The target is a luciferase domain-containing protein from Bacillales: MKQSKRDFLMEQLLLWPGVTVQPHRFGGDEFVLDGKEIGHLHGDHLVDLMLTKPVRDRVVEAGLASPHHIYPDSGWVSVYLKTTEDVKQAIELLRMNYERIEKSRKA

The starting binder is an antibody Fv: VH: QVQLQQWGAGLLKPSETLSLTCAVYGGSLSDGFWSWIRQPPGKGLEWIGEIDHSGTTNYNPSLKSRVTMSVDTSKNQFSLKVSSVTAADTAVYFCARRTEELGGMDVWGKGTTVTVSS VL: QSVLTQPPSASGTPGQRVSISCSGSSSQFSARLVWWYQQLPGTAPKLLIFFGNYRPSGVPDRFSGSKSGTSASLAISGLRSEDEADYYCAALDTSVSPQVFGTGTKVTVL

Computed backbone of the complex, before any changes:
């Protein structure tokens, strides 16, 4: 009856045209569009995704995501999935990445 | 510095096709997502869809069956068509730019009033 | 599809603080990644707030965005007569739309 955060997030992203899931190299689930990573999910607790540096800086400054736990000065951000609002926000940021990748694949 | 200028026929009969064009000045179509939004008299804003420079579109599902958007990169313009119009399509139509950096629509055209006679 | 509900109106006197709520389905709306638009009478909308509380260049700091419970909120402090306008929130519909607009709020300065 109660769906995990991982299962909910996977269900939502797989509705997006062209999205596939594959094992992430360091464990977890990697979401891919047209050979490019949208982001990846570690278990049921953490989403990591790469944003452009200007967007990353604003998102981190606004408290919408954390600096990446390994690469804090990069375009990588981390969303820790503690609440249902965190999961919704992770999906929202992943959607921004999906749209950016979709645009760039047409260049 | 990006500015949008829009034009098109303002008075239509039912069943005709609405056609609007928006020209981009001070920037390139490759710099954003190019949107159409409408506002019926006295009502709120409704997102119609967006298109990028390669012609990739995303449409409001409630309108998708009647909407076609296109780009003309040589003229730096994008266009909207809405087929089979009715009085419910009477609105002010705006073109706008949405950027990845802002996520929202930061540059807007001045609007074109479209009236569909009853 | 997401529905973003706003109060139809709000009012205040010059110098007061006015707040406008924006609420959506708890399953589809984080209330954190939110945009606000101002539409002065007879004009196109103008982006006022993005990413919850960022202001584009030229927007005064008396406009601010925040989260209140499960809703987003726009606050206008130091209300001025030129703030009399319609205000729309917006958010992602993560299945289809980069911007879904709220129902709109008319702010009247008394």
């Amino acid at each position: 009856m109660k769906q995990s955060k991982r299962d909910f997030l996977m269900e939502q992203l797989l509705l997006w045209p062209g999205v596939t899931v594959q094992p992430h190299r360091f464990g977890g689930d990697e979401f891919v569009l047209d050979g490019k990573e949208i982001g990846h999910l570690h278990g049921d607790h953490l989403v990591d995704l790469m944003l452009t540096k200007p967007v990353r800086d604003r998102v981190v400054e606004a408290g919408l995501a954390s600096p990446h736990h390994i690469y804090p000065d990069s375009g990588w951000v981390s969303v820790y999935l503690k609440t249902t609002e965190d999961v919704k926000q992770a999906i929202e940021l992943l959607r921004m990445n999906y749209e950016r990748i979709e645009k760039s694949r047409k260049a | 510095q990006v500015q949008l200028q829009q034009w098109g026929a303002g008075l239509l009969k039912p069943s005709e096709t609405l056609s609007l064009t928006c020209a981009v000045y001070g920037g390139s179509l490759s710099d954003g997502f190019w949107s159409w939004i409408r506002q019926p008299p006295g009502k709120g804003l409704e997102w119609i869809g967006e298109i990028d420079h390669s012609g990739t579109t995303n449409y409001n599902p409630s309108l998708k069956s009647r909407v076609t958007m296109s780009v003309d990169t040589s003229k730096n313009q994008f266009s909207l068509k809405v087929s089979s119009v009715t009085a419910a399509d009477t609105a002010v139509y705006f073109c706008a730019r949405r950027t990845e950096e802002l996520g929202g629509m930061d540059v807007w055209g001045k609007g074109t009033t479209v009236t569909v006679s009853s | 599809q997401s529905v973003l509900t706003q109060p139809p109106s709000a009012s205040g006197t010059p110098g007061q603080r006015v707040s406008i709520s924006c609420s959506g389905s708890s399953s589809q709306f984080s209330a954190r990644l939110v945009w606000w638009y101002q539409q002065l009478p007879g004009t196109a909308p103008k982006l006022l707030i993005f990413f919850g509380n960022y202001r584009p260049s030229g927007v005064p700091d008396r406009f601010s965005g925040s989260k209140s419970g499960t809703s987003a909120s726009l606050a206008i402090s130091g209300l001025r007569s030129e703030d009399e306008a319609d205000y729309y929130c917006a958010a992602l519909d993560t299945s289809v739309s980069p911007q879904v607009f709220g129902t709109g709020t008319k702010v009247t300065v008394l």

The site is mostly helical. Target residues V55 and M96 offer nonpolar surface among acidic side chains such as D86, E92 and E99 and basic ones such as R58, R100 and K103. Antibody residues are numbered sequentially along each chain. All structures and binding effects here are computed rather than measured, and they may be mistaken.

## Round 1: heavy-chain E100R

Heavy-chain E100, in CDR-H3, lies against target R100 and forms a salt bridge with it. The edit reverses its charge.

Predicted affinity decreases sharply, and the starting binder remains the working design. The variant cannot be placed reliably on the target, so its contacts are unknown. A likely cause is repulsion between arginines where opposite charges had paired.

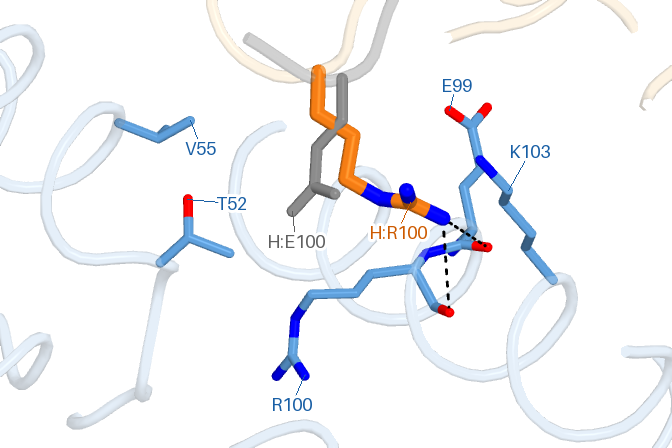
Heavy-chain E100R, with the old side chain in gray, the new one in orange and target T52, V55, E99, R100 and K103 in blue. Each close-up shows one of several predicted models, with close polar atoms joined by dashes; the discussion ignores those that don't recur across predictions.

## Round 2: light-chain S30F

In CDR-L1, light-chain S30 touches target K88 and Q89 and hydrogen-bonds to E92. Phenylalanine replaces its hydroxyl with a large ring.

The result is a large decrease in predicted affinity, so serine stays. Again no dependable bound arrangement emerges. The ring cannot supply the hydrogen bond and is probably too bulky for this polar patch.

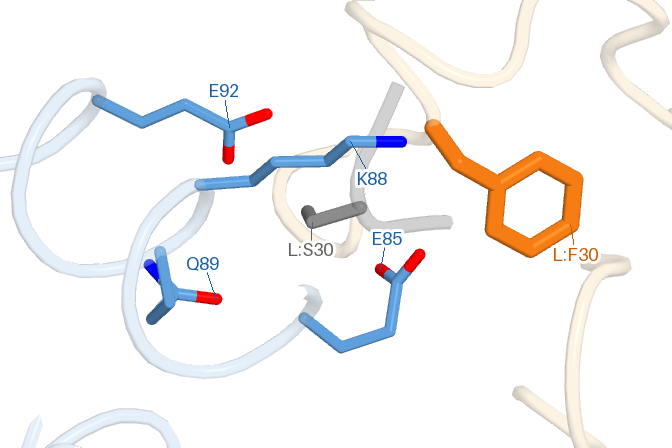
Light-chain S30F beside target E85, K88, Q89 and E92.

## Round 3: light-chain Q99R

Light-chain Q99, in CDR-L3, has no consistent contact with the target. Arginine adds length and a positive charge.

Predicted affinity increases, and Q99R enters the working design. The arginine forms a salt bridge with target E99, which already pairs with heavy-chain R98 but also lies near the acidic heavy-chain E50. Extra positive charge plausibly suits this cluster. The gain comes even though heavy-chain E100 loses its bridge to target R100 and light-chain T94 loses a backbone hydrogen bond to target R95.

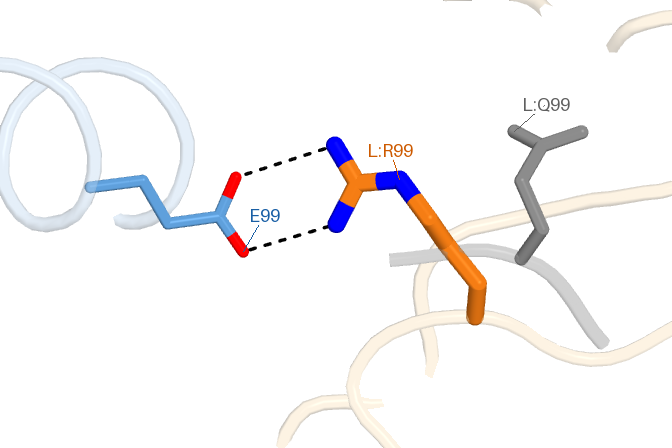
Light-chain Q99R with target E99.

## Round 4: light-chain Y54N/S95R

Light-chain Y54, in CDR-L2, rests against target R58 and E61 and hydrogen-bonds to the latter. Light-chain S95, in CDR-L3, has no stable target partner.

Together the edits increase predicted affinity, and both are carried forward. The new asparagine only grazes target R58, E61 and A62, and the arginine just reaches target Q12. Elsewhere, light-chain R32 gains a hydrogen bond to target Q89. These contacts do not clearly explain the improvement, and neither edit can be credited alone.

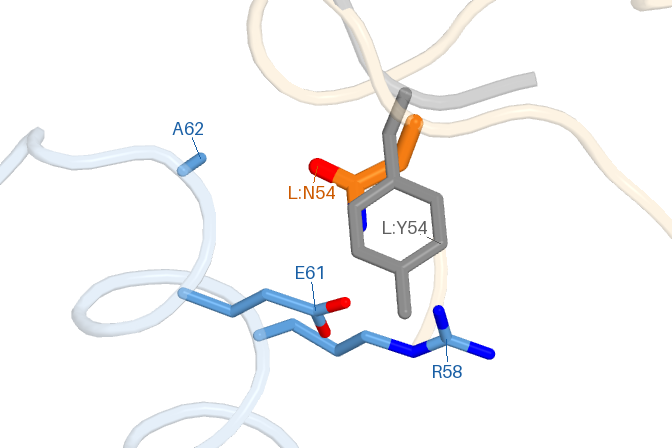
Light-chain Y54N near target R58, E61 and A62.

## Round 5: light-chain T94L/R99N

Both edits fall in CDR-L3. Light-chain T94 makes a backbone hydrogen bond to target W16 and touches I91 and R95, while light-chain R99 pairs with target E99.

Predicted affinity decreases greatly, and the pair is discarded. Leucine lies against target K88, I91 and E92, but asparagine makes no lasting contact. Light-chain S30 also loses touch with target K88 and Q89, as does light-chain L33 with target M96. The missing salt bridge may be responsible, as may displacement of CDR-L1 by the larger leucine.

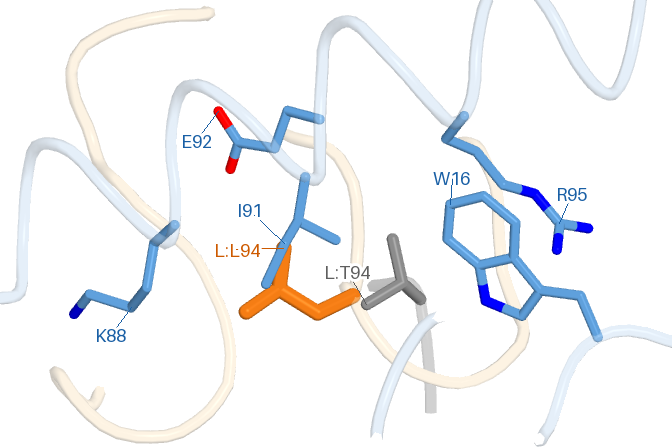
Light-chain T94L among target W16, K88, I91, E92 and R95.

## Round 6: light-chain P98L/R99K

Light-chain P98, in CDR-L3, has no regular target contact. Its neighbor R99, bridged to target E99, is exchanged here for another basic residue.

Predicted affinity is essentially unchanged, so the working design keeps proline and arginine. Leucine finds no steady partner, while lysine preserves the salt bridge. This suggests that positive charge matters more than exact shape at light-chain position 99, although lysine is not tested alone.

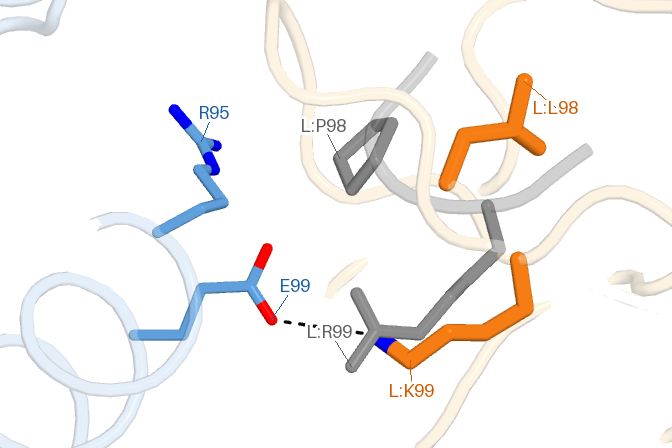
Light-chain P98L/R99K with target R95 and E99.

## Round 7: heavy-chain E101I/light-chain R32Q

In the working design, heavy-chain E101 of CDR-H3 touches target P54. Light-chain R32 of CDR-L1 lies along target E85 and Q89, forms a salt bridge with D86 and hydrogen-bonds to Q89.

A steep decrease in predicted affinity follows, and neither edit is kept. Isoleucine still touches target P54, whereas glutamine retains only packing against Q89. Losing the charge pair with target D86 is a plausible cause, but the heavy-chain edit may contribute.

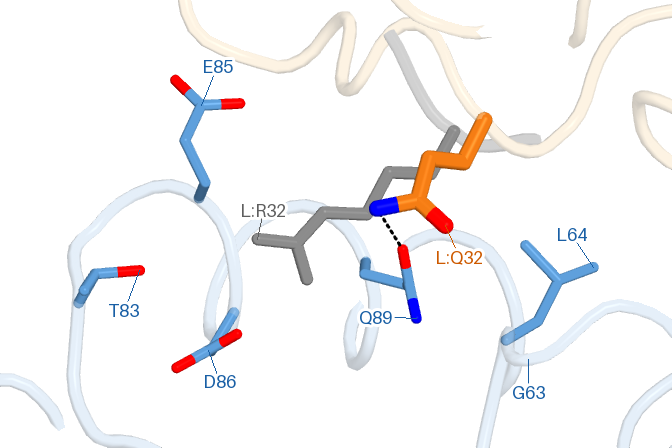
Light-chain R32Q near target L64, T83, E85, D86 and Q89.

## Round 8: heavy-chain E100Q

Heavy-chain E100 now contacts target V55 and R100, and its salt bridge to R100 is present again. Glutamine has nearly the same shape but no charge.

Predicted affinity decreases, so glutamate is retained. Glutamine still rests against target R100 without the bridge, and a new hydrogen bond from heavy-chain T56 to target K106 does not compensate. Neutralizing this position costs less than reversing its charge did, as expected if attraction to a basic patch is what counts.

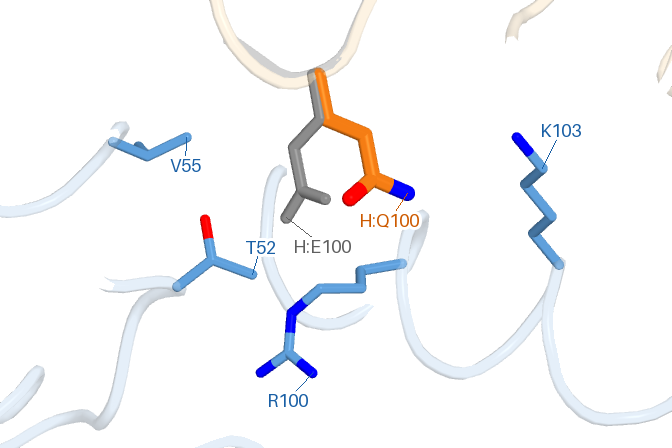
Heavy-chain E100Q beside target T52, V55, R100 and K103.

## Round 9: heavy-chain R98N

Heavy-chain R98, in CDR-H3, forms a salt bridge with target E99. Asparagine is shorter and neutral.

The edit decreases predicted affinity by a wide margin and is dropped. Asparagine has no persistent target contact. Light-chain R99 apparently cannot make up for the missing arginine at target E99, perhaps because the acidic heavy-chain E50 is so close.

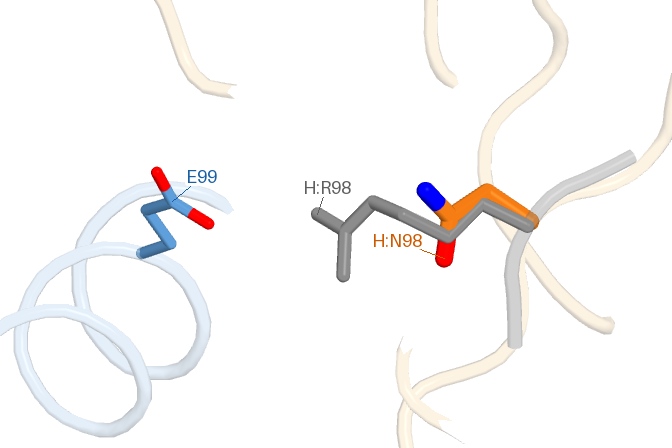
Heavy-chain R98N with target E99.

## Round 10: heavy-chain D52M

Heavy-chain D52, in CDR-H2, touches target K103 without forming a salt bridge. Methionine is longer, flexible and uncharged.

Predicted affinity increases greatly, and D52M joins the working design. Methionine contacts both E102 and K103 of the target. Heavy-chain S54, T56 and E100 gain contacts with target R105, E102 and K103, respectively, while light-chain T94 gives up its hydrogen bond to target W16 and its contact with I91. Methionine probably fits along the aliphatic parts of the charged side chains, and removing an acid may let the loop approach target E102.

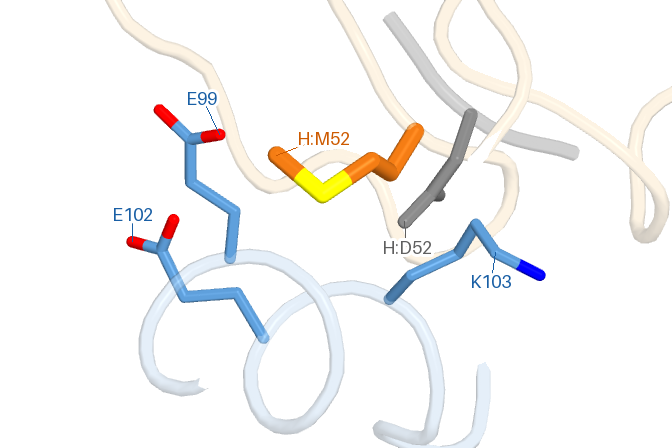
Heavy-chain D52M beside target E99, E102 and K103.

## Round 11: light-chain N53F

Light-chain N53, in CDR-L2, sits against target A62. The edit exchanges its amide for an aromatic ring.

Predicted affinity holds about level, and asparagine stays. The ring merely brushes target A62, so it probably buries little extra surface. Heavy-chain H53 gains a hydrogen bond to the backbone of target R105, while light-chain L33 loses contact with target L93.

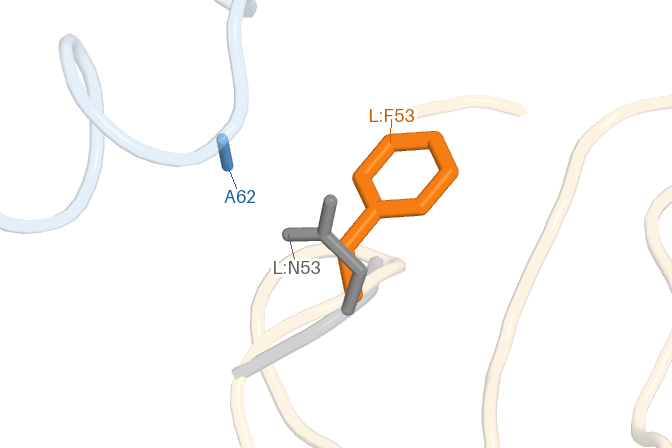
Light-chain N53F with target A62.

## Round 12: light-chain R32Y

This time light-chain R32 changes alone. It still contacts target E85, bridges to D86 and hydrogen-bonds to Q89.

With tyrosine, predicted affinity decreases, so arginine remains. The ring meets target L64, E85 and Q89 but reproduces neither polar interaction. Nearby, light-chain L33 gains contacts while light-chain Q28 and S30 lose some, and heavy-chain E100 loses a salt bridge to target K103. Added packing seems a poor substitute for positive charge beside target E85 and D86, consistent with the earlier glutamine variant.

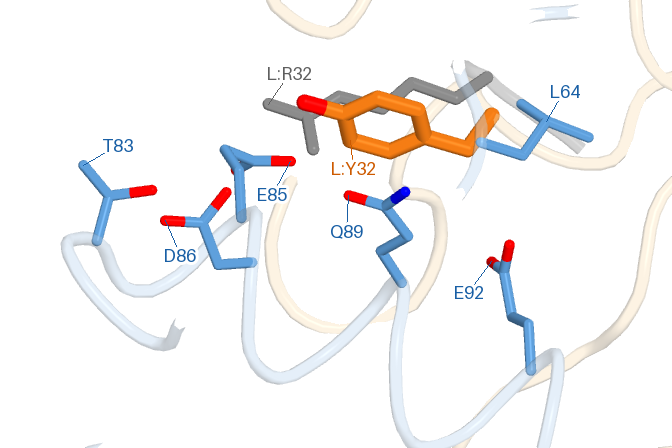
Light-chain R32Y among target L64, T83, E85, D86, Q89 and E92.

## Round 13: light-chain L92K

Light-chain L92, in CDR-L3, lies against target E92 and R95. Lysine puts a charge at this nonpolar position.

Predicted affinity decreases sharply, and leucine is kept. The lysine does form a salt bridge with target E99, but heavy-chain N58 loses its hydrogen bond to target E102, and heavy-chain E100 switches from target K103 to R100. Since target E99 already has arginine partners, another cation may crowd them and fail to repay the cost of shedding water.

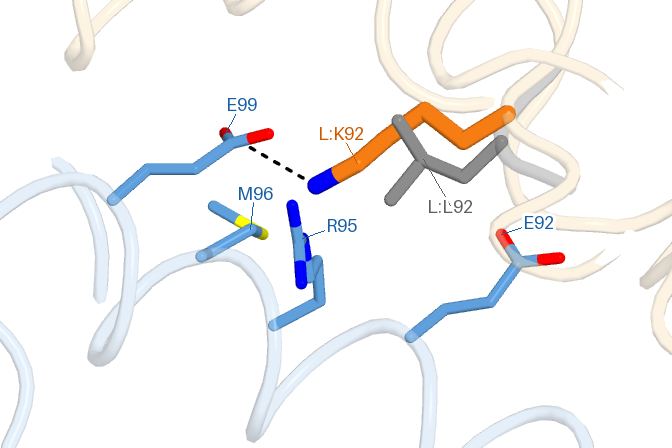
Light-chain L92K near target E92, R95, M96 and E99.

## Round 14: light-chain F51N

Light-chain F51, in CDR-L2, nestles among target V55, R58, V59 and M96. Asparagine is smaller and polar.

The decrease in predicted affinity is large, and the edit is set aside. The antibody is modelled in a different pose, with asparagine hydrogen-bonding to target Q3 and D7 and resting against D7. That shift suggests that the ring anchors the original pose by covering a largely hydrophobic patch.

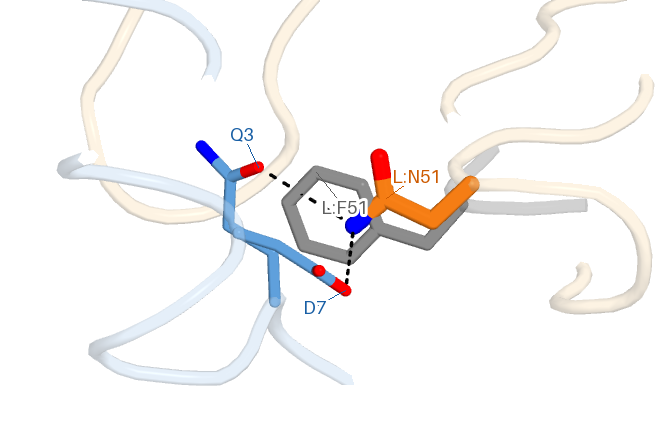
Light-chain F51N with target Q3 and D7, the old binder superimposed on the new pose.

## Round 15: heavy-chain M52Y/light-chain F29H

Heavy-chain M52 lies along target E102 and K103. Light-chain F29, in CDR-L1, only skims target K88 and E92.

Predicted affinity decreases, leaving the working design unchanged. Tyrosine keeps methionine's partners and adds a hydrogen bond to target E102, while histidine makes marginal contact with target E85, K88 and E92. However, heavy-chain S54 parts from target R105, and heavy-chain T56 and N58 lose their interactions with target E102. The rigid tyrosine ring may hold CDR-H2 away, though the effects of the edits cannot be separated.

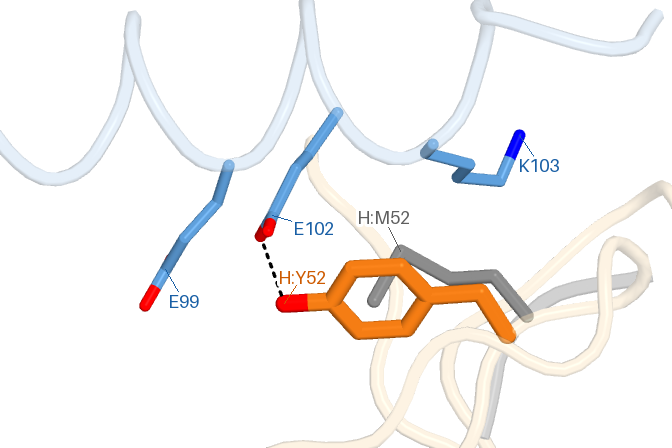
Heavy-chain M52Y beside target E99, E102 and K103.

## The resulting design

The best design overall is that of round 10, which combines heavy-chain D52M with light-chain Y54N/S95R/Q99R and has much higher predicted affinity than the start. Its interface is modelled with confidence.

Its sequence is: VH: QVQLQQWGAGLLKPSETLSLTCAVYGGSLSDGFWSWIRQPPGKGLEWIGEIMHSGTTNYNPSLKSRVTMSVDTSKNQFSLKVSSVTAADTAVYFCARRTEELGGMDVWGKGTTVTVSS VL: QSVLTQPPSASGTPGQRVSISCSGSSSQFSARLVWWYQQLPGTAPKLLIFFGNNRPSGVPDRFSGSKSGTSASLAISGLRSEDEADYYCAALDTRVSPRVFGTGTKVTVL

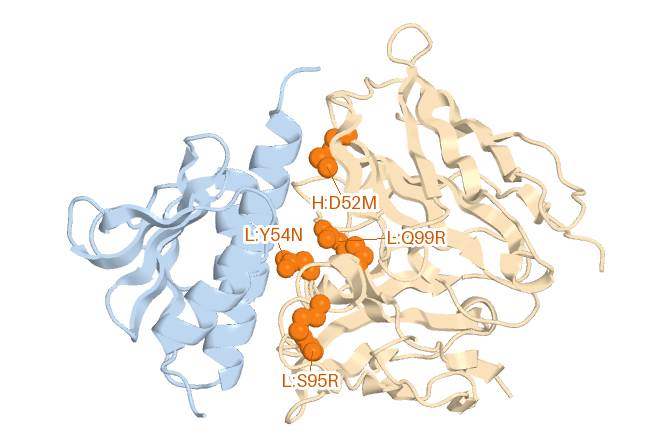
The final complex, with the target in pale blue, the binder in pale orange and side chains that differ from the start as orange spheres.

For this target, the predictions favor charges matched to local patches. Heavy-chain R98 and a basic residue at light-chain position 99 meet target E99, light-chain R32 meets target D86, and heavy-chain E100 faces target R100 and K103. They also favor nonpolar side chains at particular places: aromatic light-chain F51 over target V55, V59 and M96, light-chain L92 against target E92 and R95, and flexible heavy-chain M52 along target E102 and K103. Light-chain position 30 appears to suit a small hydrogen-bonding residue facing target E92.

The changes to avoid, on these predictions, are neutralizing or reversing the paired charges, making light-chain F51 or L92 polar, and placing a bulky ring at light-chain position 30 or possibly heavy-chain position 52. A new salt bridge or hydrogen bond should be weighed against the contacts it displaces.